# Mutating a nanobody against a bacterial ferredoxin subunit

The target was the ferredoxin subunit of a bacterial non-heme iron oxygenase, a type of small electron-carrying protein.

Target sequence: MARFVKVADVGEVPPGTVKLVFVEGFPVALYNVEGQVYATDDTCTHDEASMSEGKLTGPVIKCYLHGAEYDVRTGKVLRMPAVAPLNTHAVKVEGKEIWVSLDGQGQGGGSL

Starting nanobody: EVQLVESGGGLVQAGGSLRLSCVASGITRLSGDMAWYRQPPGNERDWVATIYHKIISYADSVKGRFTVSRDNAKNTLYLQMNSLEPEDTATYYCWDFLREIWGQGTLVTVSS

Predicted starting complex, target first:
């Protein structure tokens, strides 16, 4: 069952920006790409740096520490040194609210 | 084979306080990014608090009453719980984001 959690208002994530939120305790980055909001795990798969502290250019997020780049829409690695993709999460915008569901990600902590 | 071990649980009256501890087995250091969760009897595990890249975030139900801290010299994560209410009754677990492991749990019972 998909469970969506409200994490922010749309005004908190202006176009071209990245915001760290916590979804049921897990750190998630929200990206606004030309009015469309995407979500991934916030932790860089190469060096554990926060993706929300990186630089967003179009749909590409660049990790600030070693320059790994990912497509925020798919989590796909676009530039070494990363080799593993970011997990992506479902995003729903209802009115002025941004909602995220973790149900489609491969997090190992969920066996409750 | 790293194990997390919570301690400090017990029976306490409403309005009281408890401090929980979480350590790793042997000489293993705790990860920098950790969380507390709790499972009330017969219910799903709920998020309590996360420490992530020096940011501490709390579930709304515990804000102002619970405080996460860590003592790196003692390699220990703490959860200070004040103004306890009967609905805080649960088994409390720590979570290690890097290793993706749960602790064994410590039971907190808050009586009216």
């Amino acid at each position: 069952m998909a469970r969506f959690v409200k994490v922010a208002d749309v005004g908190e994530v202006p176009p071209g920006t990245v915001k760290l939120v916590f979804v049921e305790g897990f750190p998630v980055a929200l990206y606004n790409v030309e009015g469309q909001v995407y979500a991934t795990d916030d932790t860089c798969t190469h060096d554990e740096a926060s993706m929300s502290e990186g630089k967003l250019t179009g749909p590409v997020i660049k990790c600030y520490l070693h320059g790994a780049e990912y497509d925020v829409r798919t989590g796909k690695v676009l530039r070494m040194p990363a080799v593993a993709p970011l997990n992506t999460h479902a995003v729903k915008v209802e009115g002025k609210e941004i909602w995220v569901s973790l149900d489609g990600q491969g997090q190992g902590g969920g066996s409750l | 084979e790293v194990q997390l071990v919570e301690s400090g649980g017990g029976l306490v009256q409403a309005g009281g306080s408890l401090r929980l501890s979480c350590v790793a087995s042997g000489i293993t250091r705790l990860s920098g990014d950790m969380a507390w969760y709790r499972q009330p009897p017969g219910n799903e595990r709920d998020w309590v608090a996360t420490i992530y890249h020096k940011i501490i975030s709390y579930a709304d139900s515990v804000k102002g009453r619970f405080t996460v801290s860590r003592d790196n010299a003692k390699n220990t994560l703490y959860l200070q719980m004040n103004s306890l209410e009967p609905e805080d009754t649960a088994t409390y677990y720590c979570w290690d984001f890097l290793r993706e492991i749960w602790g064994q749990g410590t039971l907190v019972t808050v009586s009216s």

The site included the target's strand residues Leu20, Phe22, Phe26 and Pro27, and loop residues such as Glu24, Gly25, Asp42, Thr43 and Glu48. Numbering runs sequentially along each chain, without an antibody scheme.

All structures and effects on binding came from computation, and none was measured. Every mutation was in the nanobody, and each mutant was compared with the parent sequence, meaning the best design up to that point.

## 1. Positions 32 and 97

Glutamine in place of Gly32 and histidine in place of Phe97 were flagged for a large predicted affinity loss. In CDR1, Gly32 had made no steady contact, while Phe97 in CDR3 had rested on target Phe26 and Pro27. The mutant had no reliable pose, but polar histidine plausibly suited that greasy patch less well.

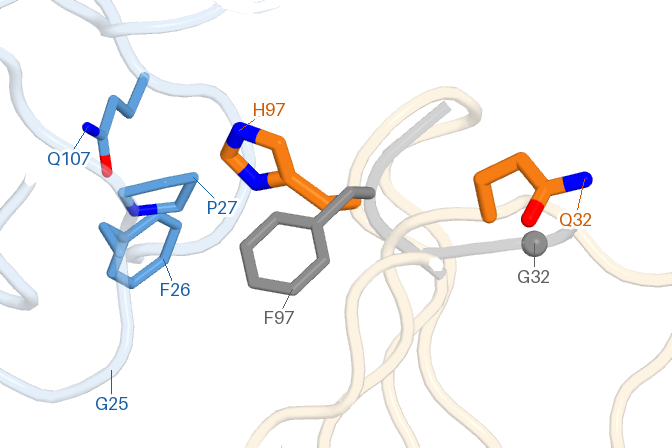
His97 and Gln32 overlaid on the parent's pose near target Phe26 and Pro27, with old side chains gray, new ones orange and target residues blue. Only one of the repeated predictions is pictured each time, with dashes for its possible hydrogen bonds; only those that persist from model to model count as bonds in the text.

## 2. Positions 52 and 57

With glutamate in place of Tyr52 and asparagine in place of Ser57, both in CDR2, the modelled interaction was strongly disfavoured. Tyr52 had lain against target Leu20, Phe22, Pro27 and Asp42, hydrogen bonding to Asp42 and Thr43, and Ser57 had touched Phe22. No dependable pose emerged, possibly because an acid replaced a ring beside an aspartate.

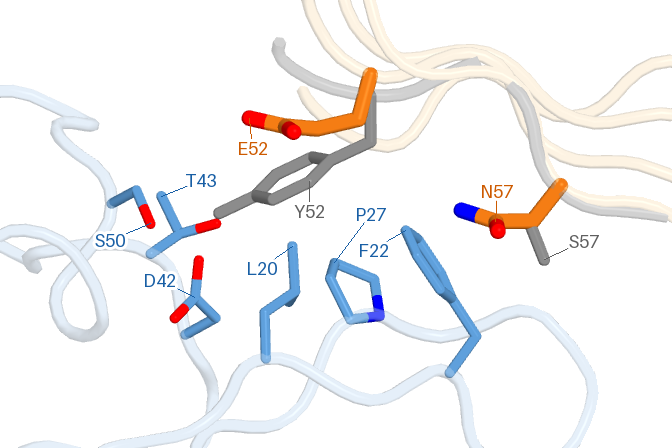
Glu52 and Asn57 overlaid on the parent's pose near target Phe22 and Asp42.

## 3. Positions 52, 97 and 100

After glutamine in place of Tyr52, tyrosine in place of Phe97 and methionine in place of Glu100, predicted affinity fell sharply. Glu100 had lacked a steady partner, but the other two had both touched target Pro27. The mutant could not be placed confidently, so losing the ring at 52 was only a suspected cause.

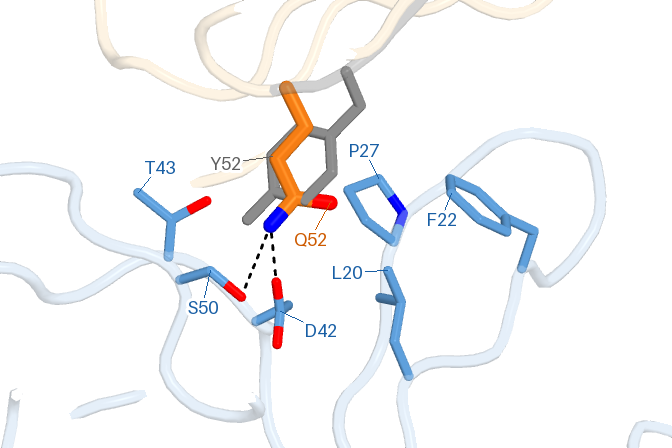
Gln52 with target Leu20, Phe22, Pro27 and Asp42.

## 4. Positions 50 and 53

With tyrosine in place of both Thr50 and His53, the nanobody was expected to bind much less avidly. These CDR2 residues had hydrogen bonded to the target backbone, at Gly25 and Glu48 respectively. Larger rings may not have fitted so close to the main chain, though no trustworthy pose was available to check.

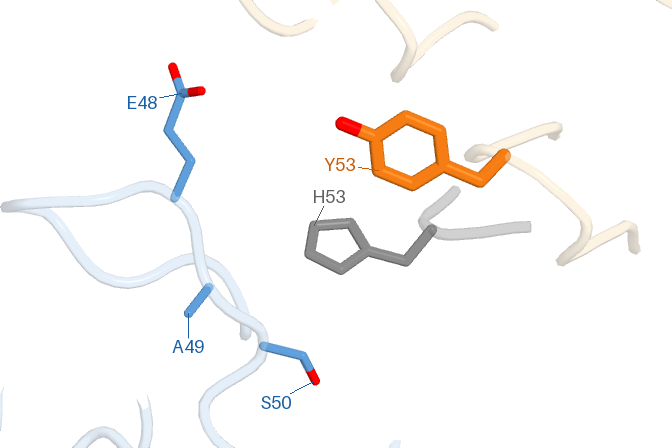
Tyr53 overlaid on the parent's pose near target Glu48, Ala49 and Ser50.

## 5. Positions 32, 33 and 98

With glutamine in place of Gly32, phenylalanine in place of Asp33 and arginine in place of Leu98, the nanobody appeared in the model to bind more tightly. This became the parent sequence.

Neither Gly32 nor Asp33 had held a steady contact, and Leu98 had only grazed target Glu48. Now Gln32 leaned on Glu48 and formed a backbone hydrogen bond with it, Arg98 made a salt bridge to it, and Phe33 covered target Phe26 and Pro27. A cation facing an acid and a ring facing a nonpolar patch both made chemical sense, but no mutation could be credited alone.

The pose also shifted. Among other changes, the nanobody's Phe97 reached target Thr43, while its framework Tyr37 lost a hydrogen bond to the target's Glu24 backbone.

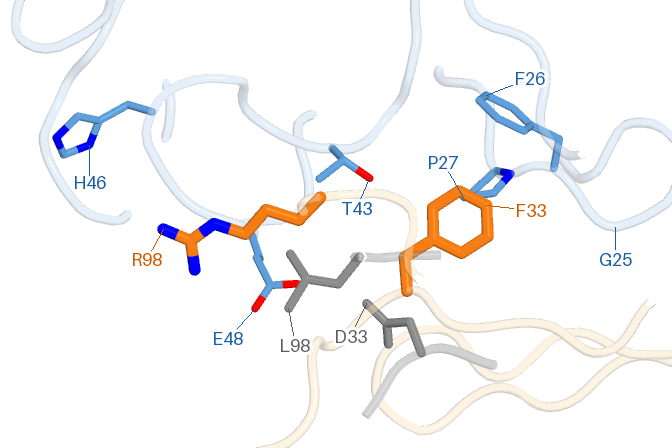
Phe33 and Arg98 with target Phe26, Pro27 and Glu48.

## 6. Positions 31 and 33

Glycine in place of Ser31 and leucine in place of Phe33 drew a flag for a steep drop in computed affinity. Position 31 merely brushed target Glu48 either way. Leu33 kept target Pro27 but lost Phe26, suggesting that the ring's reach mattered, although glycine may also have loosened CDR1.

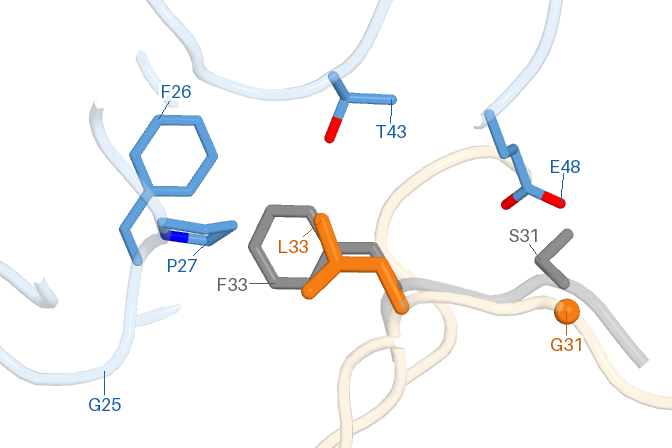
Leu33 and Gly31 with target Phe26, Pro27 and Glu48.

## 7. Positions 55 and 97

Under phenylalanine in place of Ile55 and methionine in place of Phe97, predicted binding was heavily disfavoured. Phe55 added target Leu20 to the existing Phe22 contact in CDR2. Met97, however, lost target Thr43 and scarcely reached Phe26. A flexible chain was probably a poor substitute for the ring, and the extra contact at 55 did not rescue the pair.

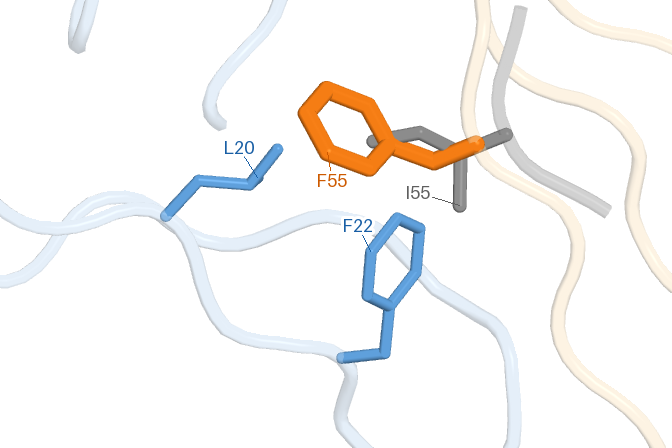
Phe55 with target Leu20 and Phe22.

## 8. Positions 52 and 98

Following arginine in place of Tyr52 and aspartate in place of Arg98, computed affinity dropped far below the parent's, and no credible pose was found. Aspartate would have turned the salt bridge with target Glu48 into a meeting of like charges. Arginine could in principle pair with target Asp42, but lacked tyrosine's aromatic face.

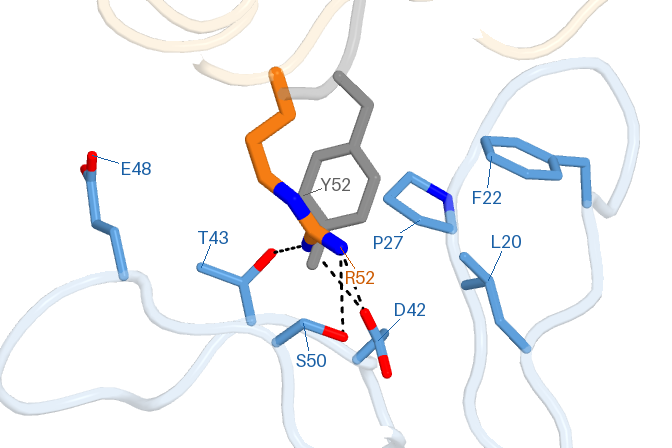
Arg52 with target Phe22, Asp42 and Glu48.

## 9. Positions 31, 52 and 95

With lysine in place of Ser31 and phenylalanine in place of both Tyr52 and Trp95, the expectation was far less avid binding. Lys31 found no steady partner, and position 95 moved from target Gly108 to Phe26. Phe52 kept most of its packing but, lacking a hydroxyl, lost the hydrogen bonds to target Asp42. The pose shifted, separating Gln32 from target Glu48 and Phe33 from target Phe26.

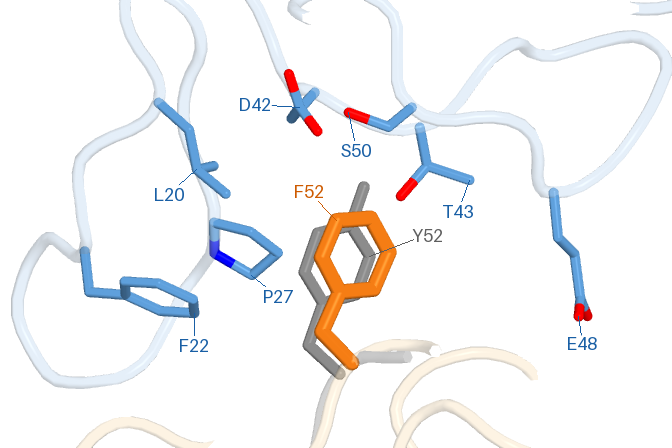
Phe52 with target Phe22, Pro27, Asp42 and Ser50.

## 10. Positions 33, 95 and 97

With tyrosine in place of Phe33 and Phe97, and phenylalanine in place of Trp95, the modelled complex appeared much weaker. Both original phenylalanines had touched target Phe26, and Trp95 had met target Gly108. Added hydroxyls may have been costly to bury, but the pose was too uncertain to tell.

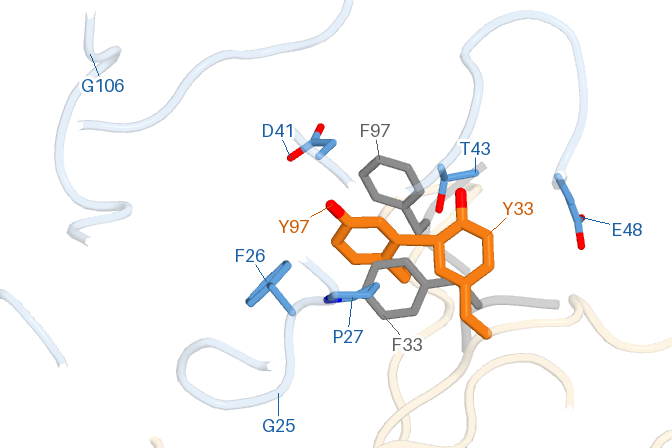
Tyr33 and Tyr97 with target Phe26, Pro27 and Thr43.

## 11. Positions 50 and 52

Isoleucine in place of Thr50 and tryptophan in place of Tyr52 were flagged for a major predicted loss, with no convincing pose. Both removed hydroxyls from residues that had hydrogen bonded to the target, at Gly25 and Asp42 respectively. Greater hydrophobic bulk apparently could not compensate.

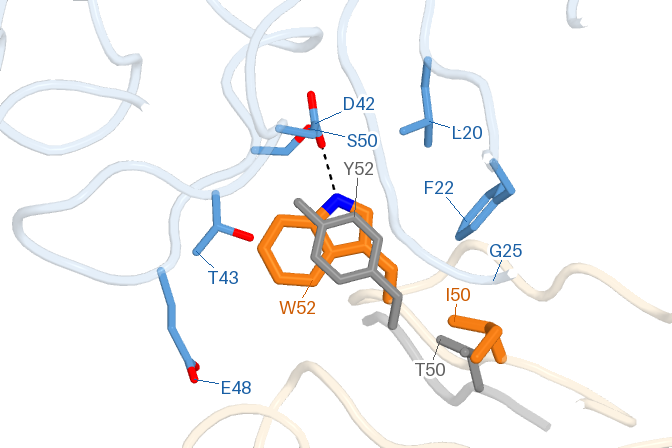
Ile50 and Trp52 with target Phe22, Gly25 and Asp42.

## 12. Positions 52 and 53

With phenylalanine in place of Tyr52 and tryptophan in place of His53, the computed interaction was greatly disfavoured. The old pair had hydrogen bonded to target Asp42 and the Glu48 backbone. Losing those anchors was a reasonable explanation, though the mutant's placement remained unresolved.

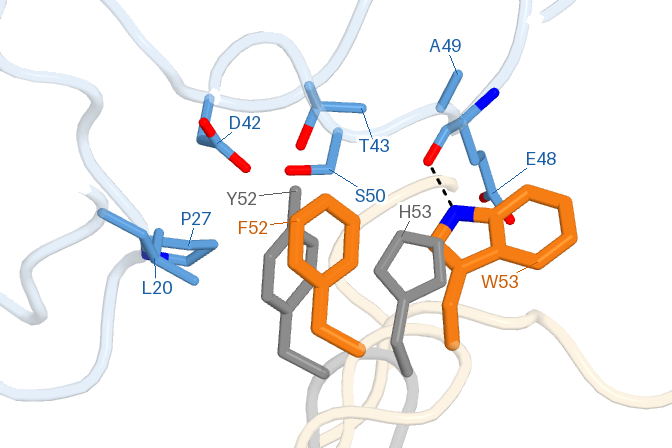
Phe52 and Trp53 with target Asp42, Glu48 and Ala49.

## 13. Positions 31, 52 and 97

After glycine in place of Ser31, leucine in place of Tyr52 and tryptophan in place of Phe97, predicted affinity decreased greatly and no reliable pose remained. Ser31 had hardly touched the target. Leucine could not have reproduced the tyrosine's hydrogen bonds, and tryptophan may have crowded target Phe26 and Thr43.

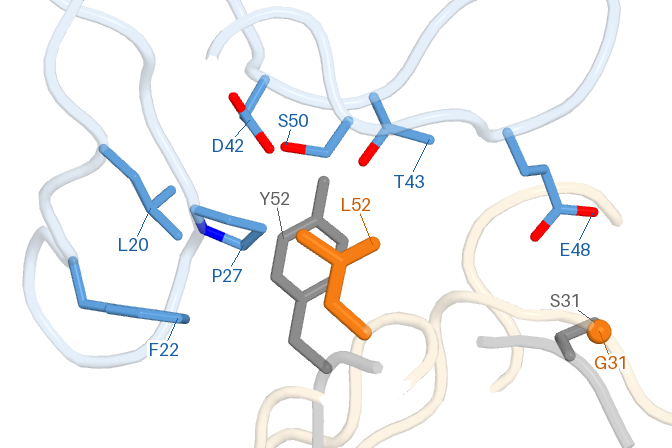
Leu52 and Gly31 with target Phe22, Asp42 and Glu48.

## 14. Positions 32 and 53

With proline in place of Gln32 and phenylalanine in place of His53, the nanobody was predicted to bind less avidly. Both hydrogen bonds to target Glu48 disappeared, consistent with proline lacking a backbone NH and phenylalanine lacking polar ring atoms. Phe53 did rest against Glu48, but Pro32 only skimmed it, and the shifted pose took Phe33 off target Phe26.

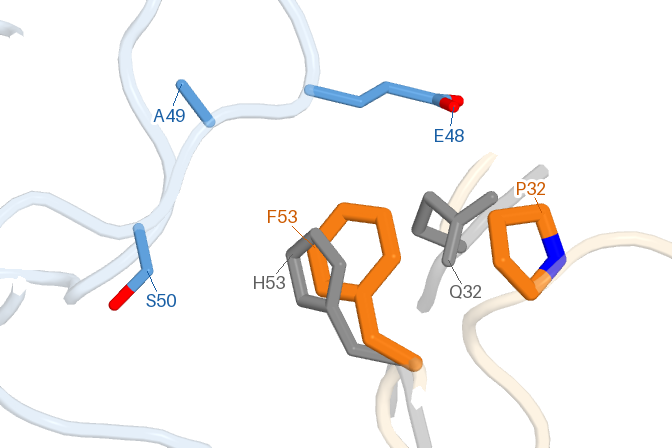
Pro32 and Phe53 with target Glu48, Ala49 and Ser50.

## 15. Positions 33, 52 and 55

With alanine in place of Phe33, phenylalanine in place of Tyr52 and leucine in place of Ile55, binding appeared far looser in the model. Ala33 lost target Phe26 and barely reached Pro27, while Leu55 let go of target Phe22. Phe52 kept its packing but lost the hydrogen bonds to target Asp42. Any of these losses could have contributed.

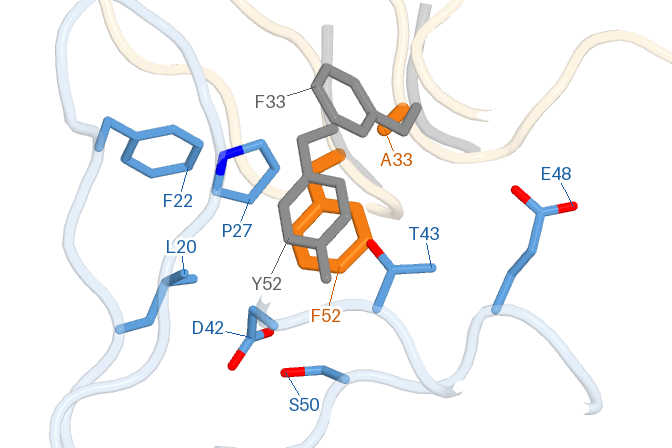
Ala33 and Phe52 with target Phe22, Pro27 and Asp42.

## 16. Positions 57 and 100

Valine in place of Ser57 and asparagine in place of Glu100 were flagged for a predicted affinity gain, and both were carried forward. Ser57 had only brushed target Phe22 and Gly25, whereas Val57 sat against Phe22, a natural match for a small nonpolar side chain. Asn100 barely met target Gly108, though removing a negative charge near an acidic target might also have helped.

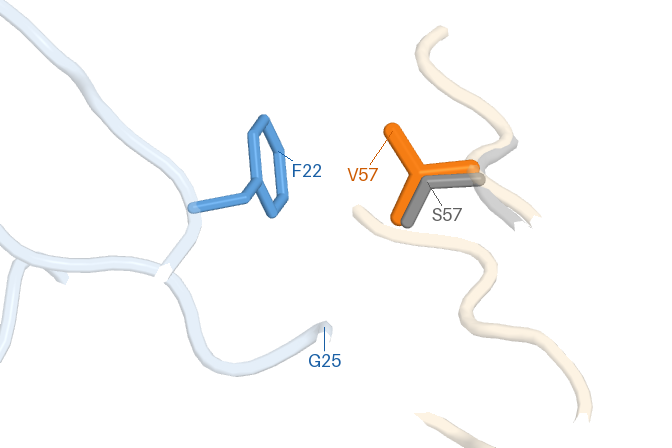
Val57 with target Phe22 and Gly25.

## 17. Positions 32, 33 and 52

Under threonine in place of Gln32, tryptophan in place of Phe33 and glutamate in place of Tyr52, the modelled interaction was severely disfavoured. The old residues had engaged target Glu48, Phe26 and Asp42, among others. No dependable pose resulted, and repulsion between Glu52 and target Asp42 was again a possible cause.

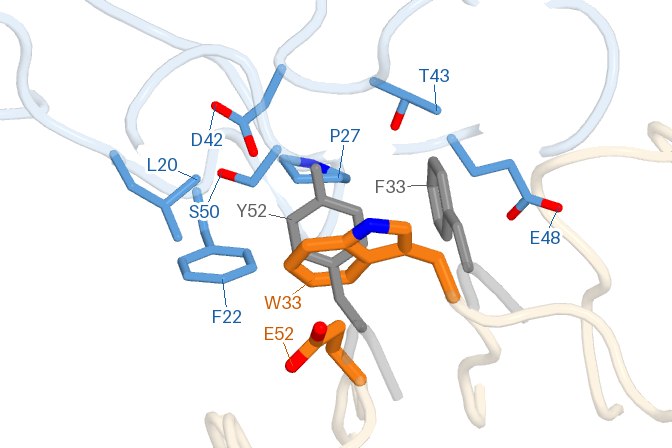
Trp33 and Glu52 with target Pro27, Asp42 and Glu48.

## 18. Positions 29 and 57

Following histidine in place of Arg29 and phenylalanine in place of Val57, predicted affinity fell steeply. Arg29 in CDR1 had formed a salt bridge with target Glu48, but His29 made no steady contact. Phe57 touched target Phe22 just as valine had, and the nanobody's Tyr37 gained contact with target Gly108. The lost charge pair seemed the likelier cause, though it was not tested alone.

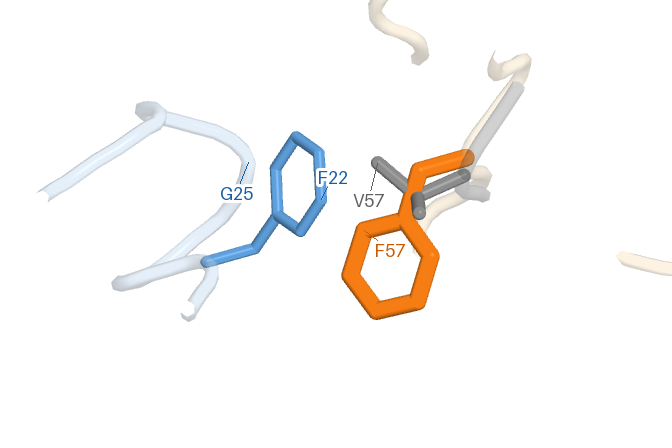
Phe57 with target Phe22 and Gly25.

## What the predictions favoured

The best design was mutant 16, combining Gln32, Phe33, Val57, Arg98 and Asn100. It had a confidently modelled interface and was predicted to bind far better than the starting nanobody.

Final sequence: EVQLVESGGGLVQAGGSLRLSCVASGITRLSQFMAWYRQPPGNERDWVATIYHKIIVYADSVKGRFTVSRDNAKNTLYLQMNSLEPEDTATYYCWDFRRNIWGQGTLVTVSS

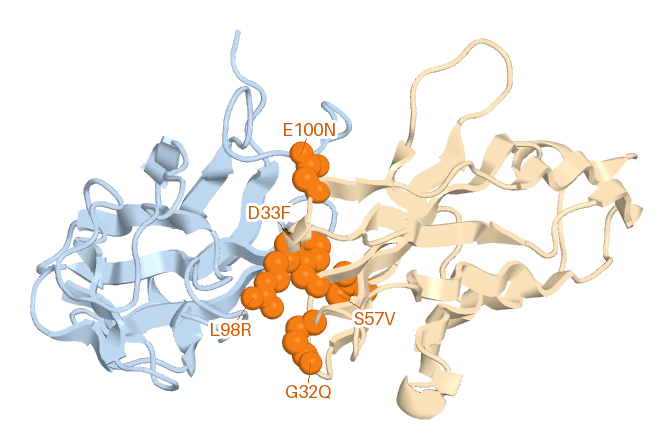
The final complex, with the target pale blue, the nanobody pale orange and side chains differing from the start as orange spheres.

The predictions favoured tyrosine at nanobody position 52, where the ring covered target Leu20, Phe22 and Pro27 and the residue hydrogen bonded to Asp42 and Thr43. Every mutant replacing it fared far worse, although each carried other mutations too.

On the nonpolar surface, they favoured Phe33 and Phe97 against target Phe26, and compact, branched Ile55 and Val57 against target Phe22. Target Glu48 was best served by positive and polar partners: salt bridges from Arg29 and Arg98, and hydrogen bonds involving Gln32 and His53. Thr50 supplied a small polar contact to the target's Gly25 backbone.

The changes to avoid, as far as these combined mutants could show, were acids facing target Asp42 or Glu48, substitutes for either phenylalanine, and hydrophobic bulk at the expense of hydrogen bonds at nanobody positions 50, 52 and 53.